Interviewer: The target here is a DUF982 domain-containing protein from the Rhizobium/Agrobacterium group, and the binder is a nanobody of 116 residues. Both are numbered sequentially along the chains shown.
Target sequence: MGRKLTRVYTVLVEGMSSGLAGHDLYRFVTQSCDVFSHKRLCRAAILAMSDPRTTDREALEGVYMIATDQRLRSAH
Starting binder sequence: QVQLQESGGGLVQAGGSLRLSCVASGRSVSDMANVWFRQAPGKERKFVAAILEENTVYAESVKGRFTISRDNAKNTVHLQMNSLKPEDTAVYYCHSDDLDSDPHYWGKGTQVTVSS

Predicted complex (target, then binder):
């Protein structure tokens, strides 16, 4: 996992572990991570959901859907 | 150019099984994050399952009933759907995200209808 992806992953897991979900978790990552991108967030969310230690997969599903929706709005 | 084509949808009775396929052209599925979504009429698109490298993940509502897999030789991603319920009725979309660049790709969807 690359350095930028690892940083996004770490911030995402931190927010989830703090009890954030959906839009609140999405905002936490976008505001806390300077190397953020929606593609990177999608990948980080999938990896976090696959981790057996993850405590709130539903929160990560929400972030993945938000990030995917943002990518669709930007696609041309 | 990468194109995705879904197949395997149809009408099935509750308790039945279907196997969805998503055939990619232009790029290897082994290099991609491959995701199935579904969308019921009038509802938002929902995550179903994903495969990235050797990692698989499932939405809680399908865990234990659905299995995502890749067949690299045929450049195809599969979703095996068992113990189908009326709640699984939706259009199922294949999504692929290229690990080496920015493009991501969508199929046109395949209808799955589960009657009670």
């Amino acid at each position: 996992m690359g350095r930028k992806l690892t940083r996004v992953y770490t911030v995402l897991v931190e927010g989830m572990s703090s009890g954030l979900a959906g839009h609140d978790l999405y905002r936490f990552v976008t505001q806390s991570c300077d190397v953020f991108s929606h593609k990177r967030l999608c990948r980080a969310a999938i990896l976090a959901m696959s981790d057996p230690r993850t405590t709130d997969r539903e929160a990560l599903e929400g972030v993945y859907m938000i990030a995917t929706d943002q990518r669709l709005r930007s696609a041309h | 150019q990468v194109q995705l084509q879904e197949s395997g949808g149809g009408l099935v009775q509750a308790g039945g099984s279907l196997r969805l396929s998503c055939v990619a052209s232009g790029r290897s599925v082994s290099d991609m994050a491959n995701v199935w979504f579904r969308q019921a009429p009038g509802k938002e698109r929902k995550f179903v399952a994903a495969i990235l490298e050797e990692n698989t993940v499932y939405a809680e509502s399908v865990k234990g009933r659905f299995t995502i897999s890749r067949d690299n030789a045929k450049n195809t991603v599969h979703l095996q759907m068992n113990s189908l319920k009326p709640e699984d009725t939706a259009v199922y979309y294949c999504h692929s995200d290229d690990l080496d660049s920015d493009p991501h790709y969508w199929g046109k969807g395949t209808q799955v209808t589960v009657s009670s």
How does the starting design sit?

Designer: It lies against target helices that offer a greasy surface edged with charge. In the binder's CDR2, Leu52 rests on the target's Ile46 and Leu47, Asn55 on Ser50, and Val57 on Met49 and Ser50. From the framework, Phe37, Arg45 and Phe47 reach Met65, Met49 and Glu61, while Trp106 covers Thr68 and Leu72. In CDR3, Asp97 forms a salt bridge with the target's Arg71, His104 lies on that same arginine, and the backbones of Asp98, Leu99 and Ser101 hydrogen-bond to Lys39 and Arg43. All of this is computed: nobody has measured binding here, and both the structures and the effects I describe come from a structure prediction model.

Interviewer: Start with N55S, in CDR2. Does this mutant bind the target more tightly than the incumbent, which for now is the starting design?

Designer: No, predicted binding is essentially unchanged, so the incumbent stays. Asn55 lies against the target's Ser50, and the shorter Ser55 only grazes it. Elsewhere, the binder's Asp102 gains a salt bridge with Lys39, which may offset the loss.

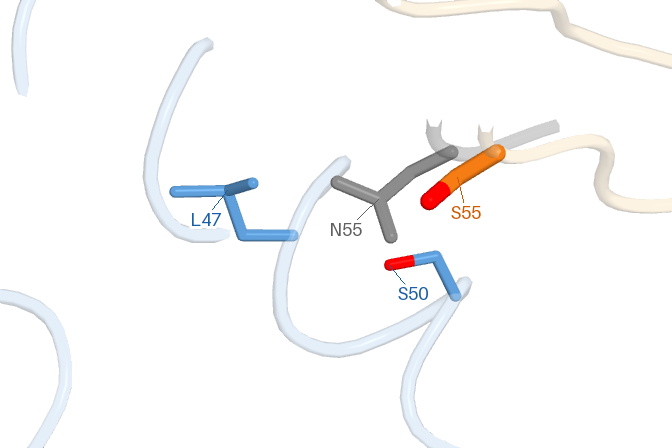
N55S in close-up, with the old side chain gray, the new one orange, and the target's Leu47 and Ser50 blue. These views use one predicted model apiece and draw its polar contacts as dashes; some don't hold up in repeat predictions, and the text doesn't count them.

Interviewer: Next, L52F+T56V, both in CDR2. Could this pair boost the avidity of the binder for the target?

Designer: No, predicted binding likely stays level, and neither change is kept. Phe52 still covers the target's Ile46 but gives up Leu47. Position 56 has no steady contact with either side chain. The Leu99 backbone hydrogen bond to Arg43 and Trp106's contact with Leu72 also go, so the contacts don't explain why nothing is lost overall.

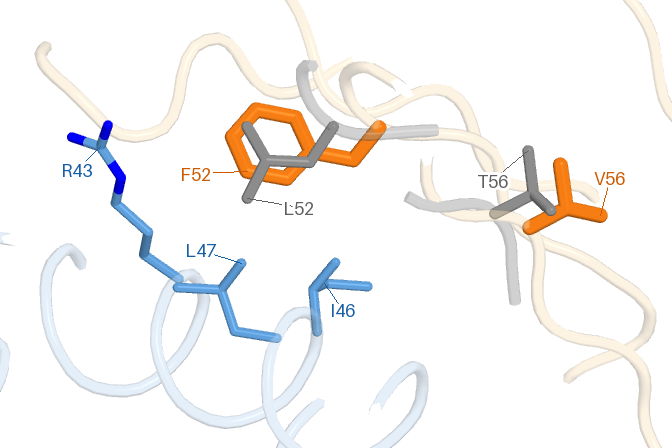
L52F+T56V in close-up, with the target's Arg43, Ile46 and Leu47.

Interviewer: Position 52 again, now L52Y alone. Is this mutant worse at binding the target than the incumbent?

Designer: No, it is predicted to be equivalent, and the incumbent stays. Tyr52 rests on the target's Ile46 and Leu47 just as Leu52 does. Asp102 gains a salt bridge with Lys39 while Leu99 loses its backbone hydrogen bond to Arg43. A large aromatic side chain probably suits this greasy patch about as well as leucine.

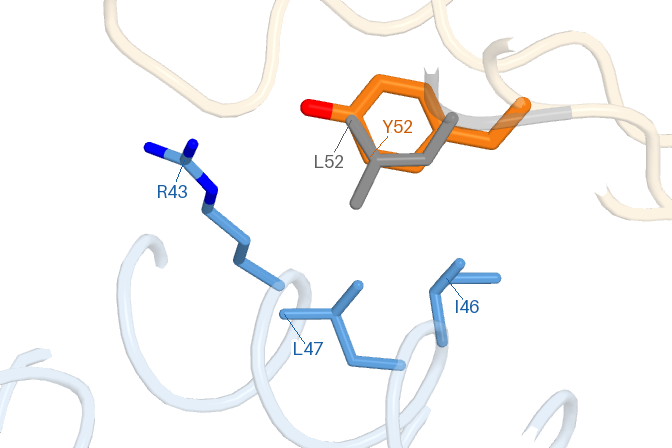
L52Y in close-up, with the target's Arg43, Ile46 and Leu47.

Interviewer: Over to CDR3 and H104E. Does binding to the target get worse or better?

Designer: Most likely neither, by the model's account, so His104 stays. It lies against the target's Arg71, and Glu104 forms a salt bridge with that arginine instead. The opposite charges match, but Leu99's backbone hydrogen bond to Arg43 disappears, which may cancel the benefit.

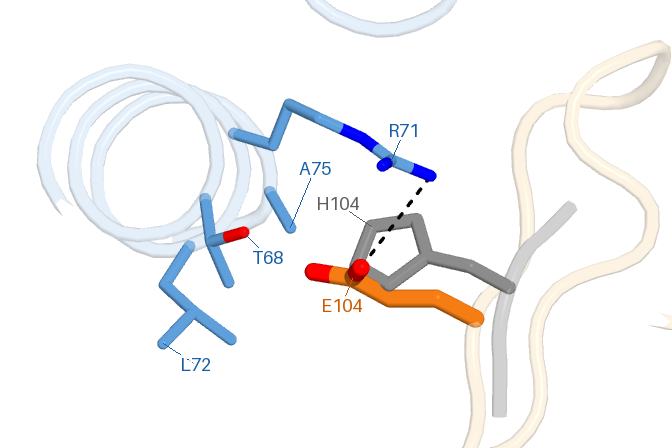
H104E in close-up, with the target's Thr68, Arg71, Leu72 and Ala75.

Interviewer: Now T56L+H104F, one change in CDR2 and one in CDR3. What would you expect the pair to do to the strength of binding, if anything?

Designer: Probably strengthen it, according to the prediction, and this mutant becomes the new incumbent. Phe104 covers both Arg71 and Leu72 of the target, where His104 reaches only Arg71. Leu56 now grazes Ser50, where Thr56 has no steady contact. Nearby, Glu53 gains a salt bridge with Arg43 and Asn55 a hydrogen bond to Ser50, though Leu99's backbone bond is lost. The added greasy surface probably helps, but this mutant alone can't divide the credit.

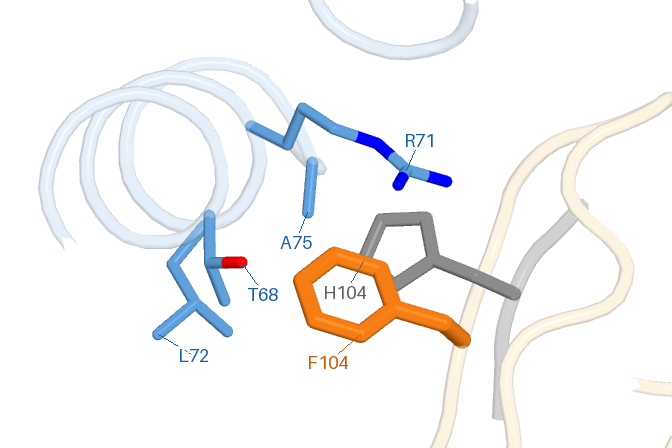
H104F in close-up, with the target's Thr68, Arg71, Leu72 and Ala75.

Interviewer: Take V57F, in CDR2. If it were the only difference from the incumbent, would binding remain the same?

Designer: No, it would decrease, and the predicted drop is large. The incumbent stays. Val57 sits snugly on the target's Met49 and Ser50, whereas the model can't place Phe57 with any confidence. The likeliest reading is that the ring is too big for the space.

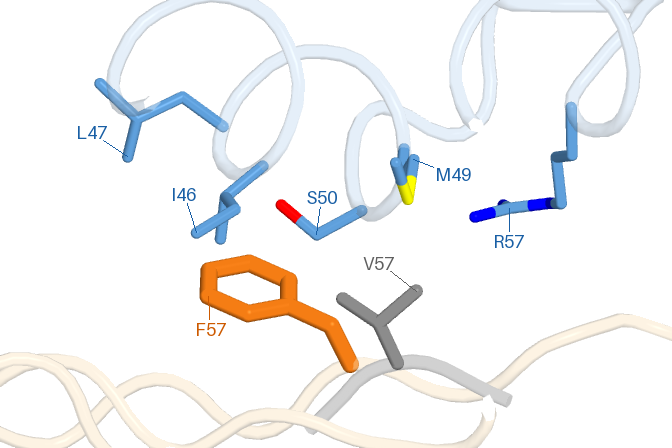
V57F in close-up, with the target's Ile46, Leu47, Met49, Ser50 and Arg57.

Interviewer: Two residues along is A59Y. Does this mutant bind the target more tightly than the incumbent?

Designer: No; predicted binding is weaker, and Ala59 is retained. Alanine makes only slight contact with the target's Glu61, and the much larger tyrosine does no better. The extra bulk probably costs something without buying a firmer contact.

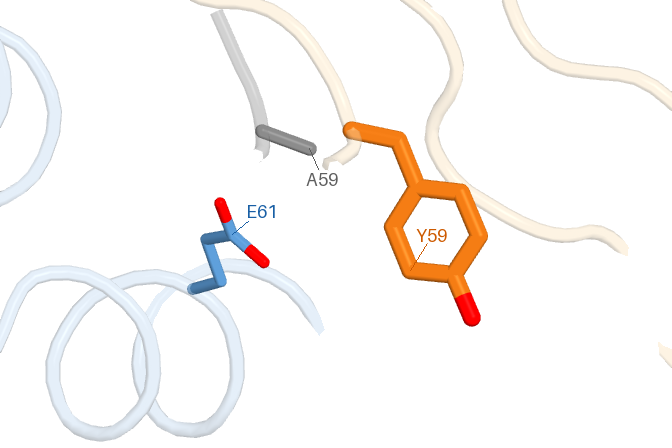
A59Y in close-up, with the target's Glu61.

Interviewer: What about A33K+V35A, both in CDR1? Could they boost the binder's avidity for the target?

Designer: No, the pair likely reduces predicted binding, and the incumbent stands. Ala33 lightly touches the target's Ile46, while Lys33 hydrogen-bonds to Tyr64. Position 35 keeps only a light touch on Tyr64 with either side chain. The framework's Arg45 also loses a salt bridge with Asp69. Putting a charge in a largely greasy area may be the problem, but the two changes aren't separated.

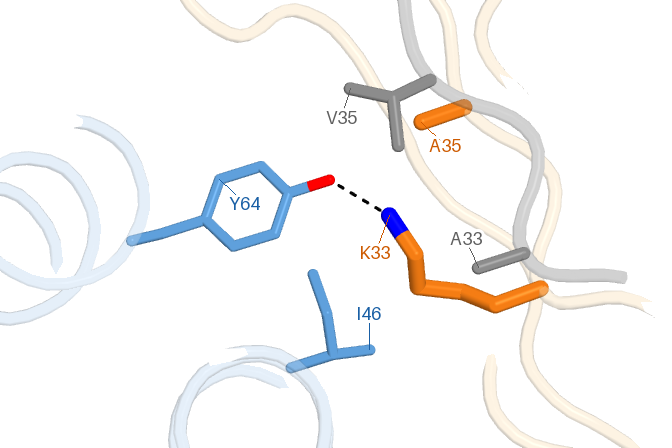
A33K+V35A in close-up, with the target's Ile46 and Tyr64.

Interviewer: Back to CDR3 with F104E. Is this mutant worse at binding the target than the incumbent?

Designer: Yes, it is predicted to be worse, so Phe104 stays. Phe104 lies firmly over the target's Arg71 and Leu72, and Glu104 makes only passing contact with both. Arg45's salt bridge with Asp69 goes too. Leucine offers nothing to a charged side chain, which probably favors phenylalanine. As a single change, this supports Phe104 as a real contributor to the incumbent's predicted strength.

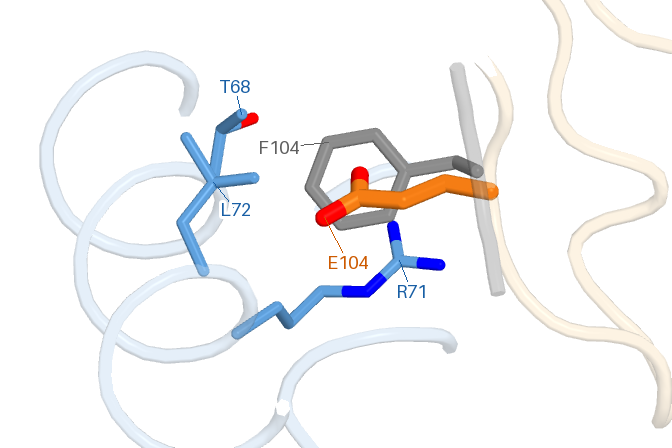
F104E in close-up, with the target's Thr68, Arg71 and Leu72.

Interviewer: Then D100E, also in CDR3. Does binding get worse or better?

Designer: Most likely neither, on the model's evidence, and Asp100 remains. It brushes the target's Lys39, while the longer Glu100 forms a salt bridge with Arg43. The charge is the same either way, so the new pairing may simply replace one weak attraction with another.

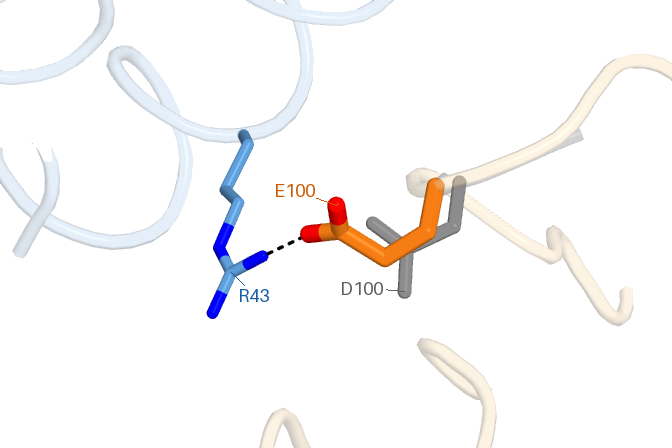
D100E in close-up, with the target's Arg43.

Interviewer: Position 57 once more, this time V57A. What would you expect it to do to the strength of binding, if anything?

Designer: Probably strengthen it, and by a large predicted margin. Ala57 joins the incumbent. It keeps the contact with the target's Met49 but gives up Val57's contact with Ser50. Around it, Phe47 shifts from Glu61 to Met65, Asn55 trades its hydrogen bond to Ser50 for contact with Leu47, and Glu60's backbone hydrogen-bonds to Glu61. Arg45 loses its salt bridge with Asp69. The smaller side chain probably relieves crowding and lets its neighbors settle.

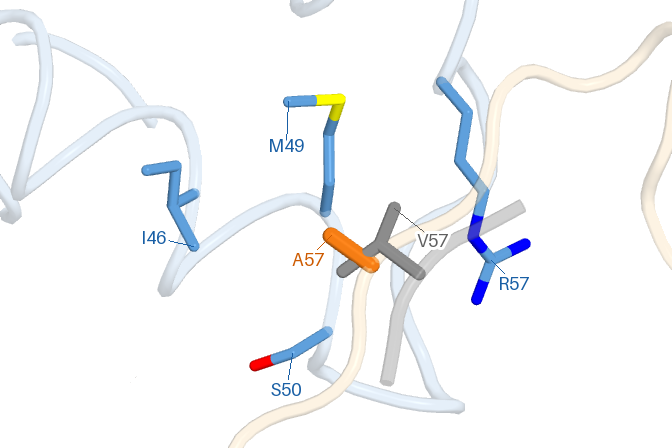
V57A in close-up, with the target's Ile46, Met49, Ser50 and Arg57.

Interviewer: Now P103A, in CDR3. If that were the only difference from the incumbent, would binding remain the same?

Designer: No, predicted binding would increase, and Ala103 is carried forward. Neither Pro103 nor Ala103 has a steady contact with the target, so any effect must be indirect. The backbones of Asp98 and Ser101 regain hydrogen bonds to Lys39. Proline restricts the backbone, so alanine may let the loop adapt.

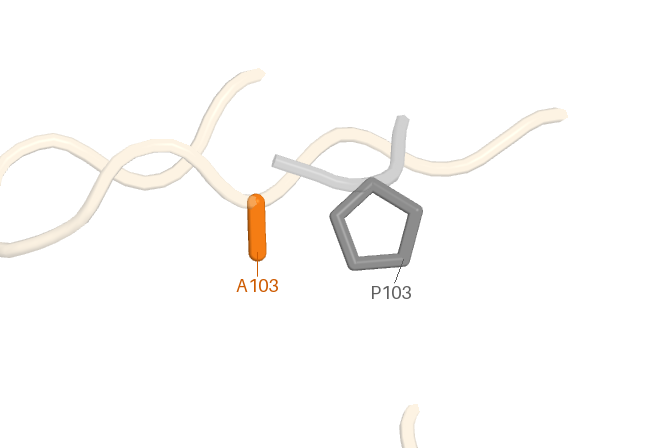
P103A in close-up; no target residue is near enough to be drawn.

Interviewer: L99M is in the same loop. Does this mutant bind the target more tightly than the incumbent?

Designer: No, predicted binding is essentially unchanged, and Leu99 stays. Leu99 lies against the target's Arg43 and hydrogen-bonds to it through its backbone. Met99 loses both, keeping slight contact with Lys39 and Arg43. The contacts don't explain why this costs nothing.

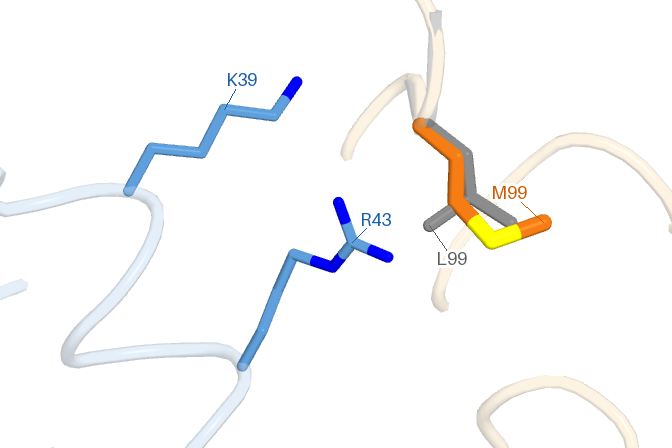
L99M in close-up, with the target's Lys39 and Arg43.

Interviewer: In CDR2, could L56M boost the binder's avidity for the target?

Designer: No, predicted binding likely stays level, and Leu56 is kept. Both side chains just graze the target's Ser50. They are similar in size and both greasy, so a level result is unsurprising.

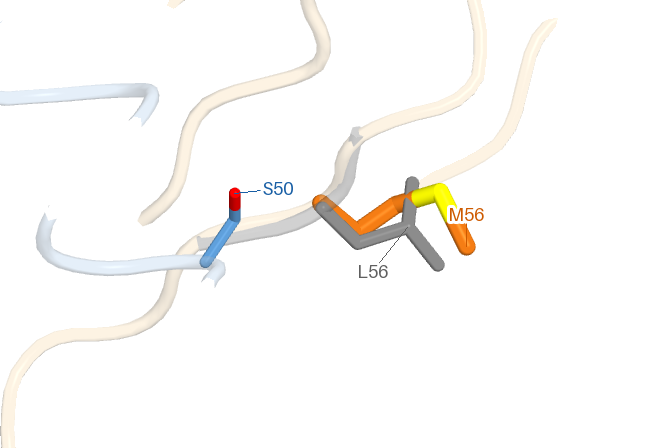
L56M in close-up, with the target's Ser50.

Interviewer: Consider L56P+F104H, spanning CDR2 and CDR3. Is this mutant worse at binding the target than the incumbent?

Designer: Yes, much worse by prediction, and the incumbent holds. Pro56 still grazes Ser50, but His104 covers only the target's Arg71, losing Phe104's contact with Leu72. Asn55 also loses Leu47. Less greasy contact probably contributes, though the mutant can't show how much each change costs.

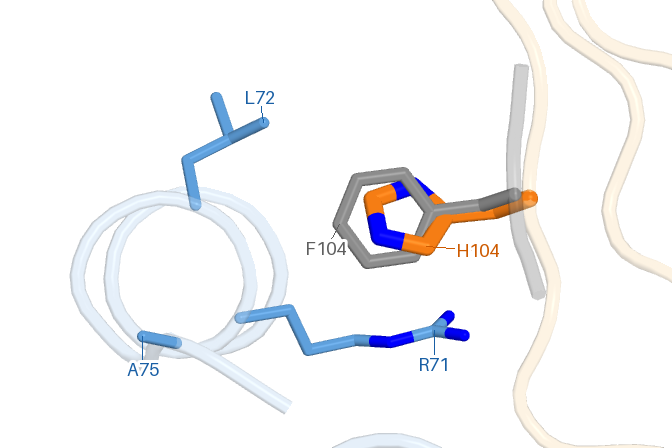
F104H in close-up, with the target's Arg71, Leu72 and Ala75.

Interviewer: Position 59 again, now A59F. Does binding get worse or better?

Designer: Worse, most likely, and the predicted loss is large, so Ala59 stays. Phe59 lies more fully on the target's Glu61 than Ala59 does, yet Val35 loses its contact with Tyr64. A greasy ring against an acid is a poor match, which may be why more contact doesn't help.

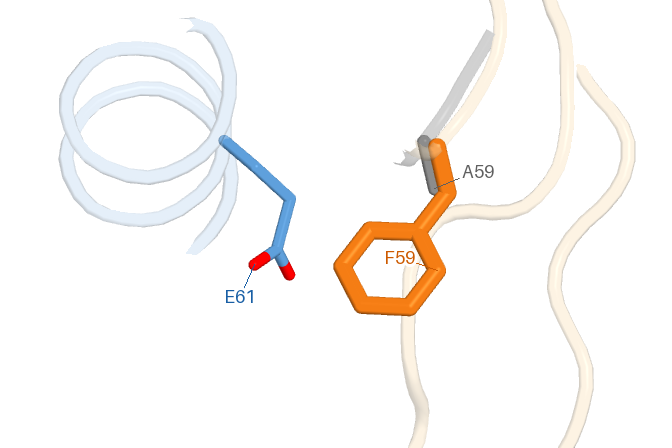
A59F in close-up, with the target's Glu61.

Interviewer: And S101E+F104V, both in CDR3: what would you expect them to do to the strength of binding, if anything?

Designer: Probably weaken it, with a large predicted drop, so neither is adopted. Glu101 keeps the backbone hydrogen bond to the target's Lys39. Val104 only skims Arg71 and Leu72, where Phe104 covers them, and Phe47 gains contact with Glu61. Valine is probably too small to replace the ring, but the pair leaves each change's share open.

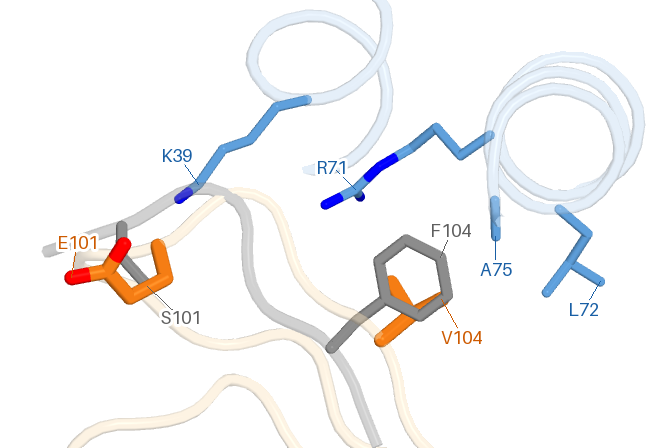
S101E+F104V in close-up, with the target's Lys39, Arg71, Leu72 and Ala75.

Interviewer: No mutants remain. Which design is best overall?

Designer: The incumbent carrying T56L+H104F+V57A+P103A, predicted to bind far more strongly than the starting design.
Final binder sequence: QVQLQESGGGLVQAGGSLRLSCVASGRSVSDMANVWFRQAPGKERKFVAAILEENLAYAESVKGRFTISRDNAKNTVHLQMNSLKPEDTAVYYCHSDDLDSDAFYWGKGTQVTVSS

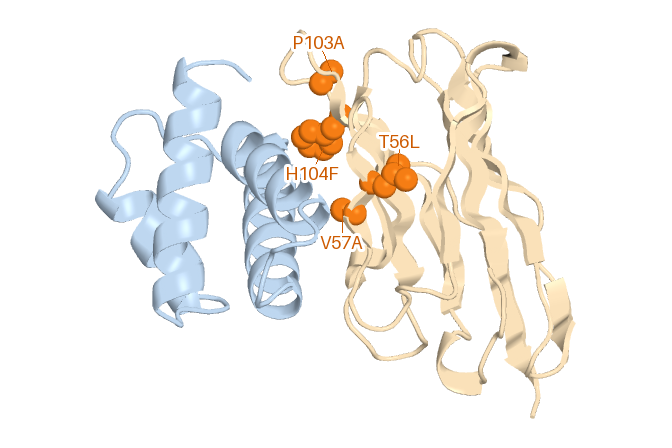
The whole final complex, with the target pale blue, the binder pale orange, and the side chains that differ from the start shown as orange spheres.

Interviewer: So what does this target want from a binder?

Designer: The predictions favor a greasy core with acids at its edge. Position 104 is best filled by a large aromatic: Phe104 covers Arg71 and Leu72, and F104E alone is predicted to weaken binding. Histidine and valine also appear in weaker mutants, but alongside other changes.

Position 57 wants something small over Met49 and Ser50: alanine is favored over valine, and phenylalanine is strongly disfavored. Position 59, beside Glu61, should also stay small, since both aromatics tried there lose predicted strength.

Position 52 needs a greasy side chain for Ile46 and Leu47, and leucine or tyrosine serves equally well. Phenylalanine looks level too, though it was tried only with T56V. At position 56, leucine and methionine are interchangeable, while proline remains suspect because it was tested only in a pair.

In the final model, Asp97 pairs with Lys39 and Arg71, so an acid suits that spot, though no replacement was tried. Phe37, Phe47 and Trp106 add greasy contact and are likewise untested. Ala103 is favored over proline despite touching nothing, a reminder that loop shape may matter.

Finally, avoid counting contacts as proof. New salt bridges in H104E and D100E bring no predicted gain, and L99M loses contacts without a predicted penalty. Fit seems to matter more than the number of interactions.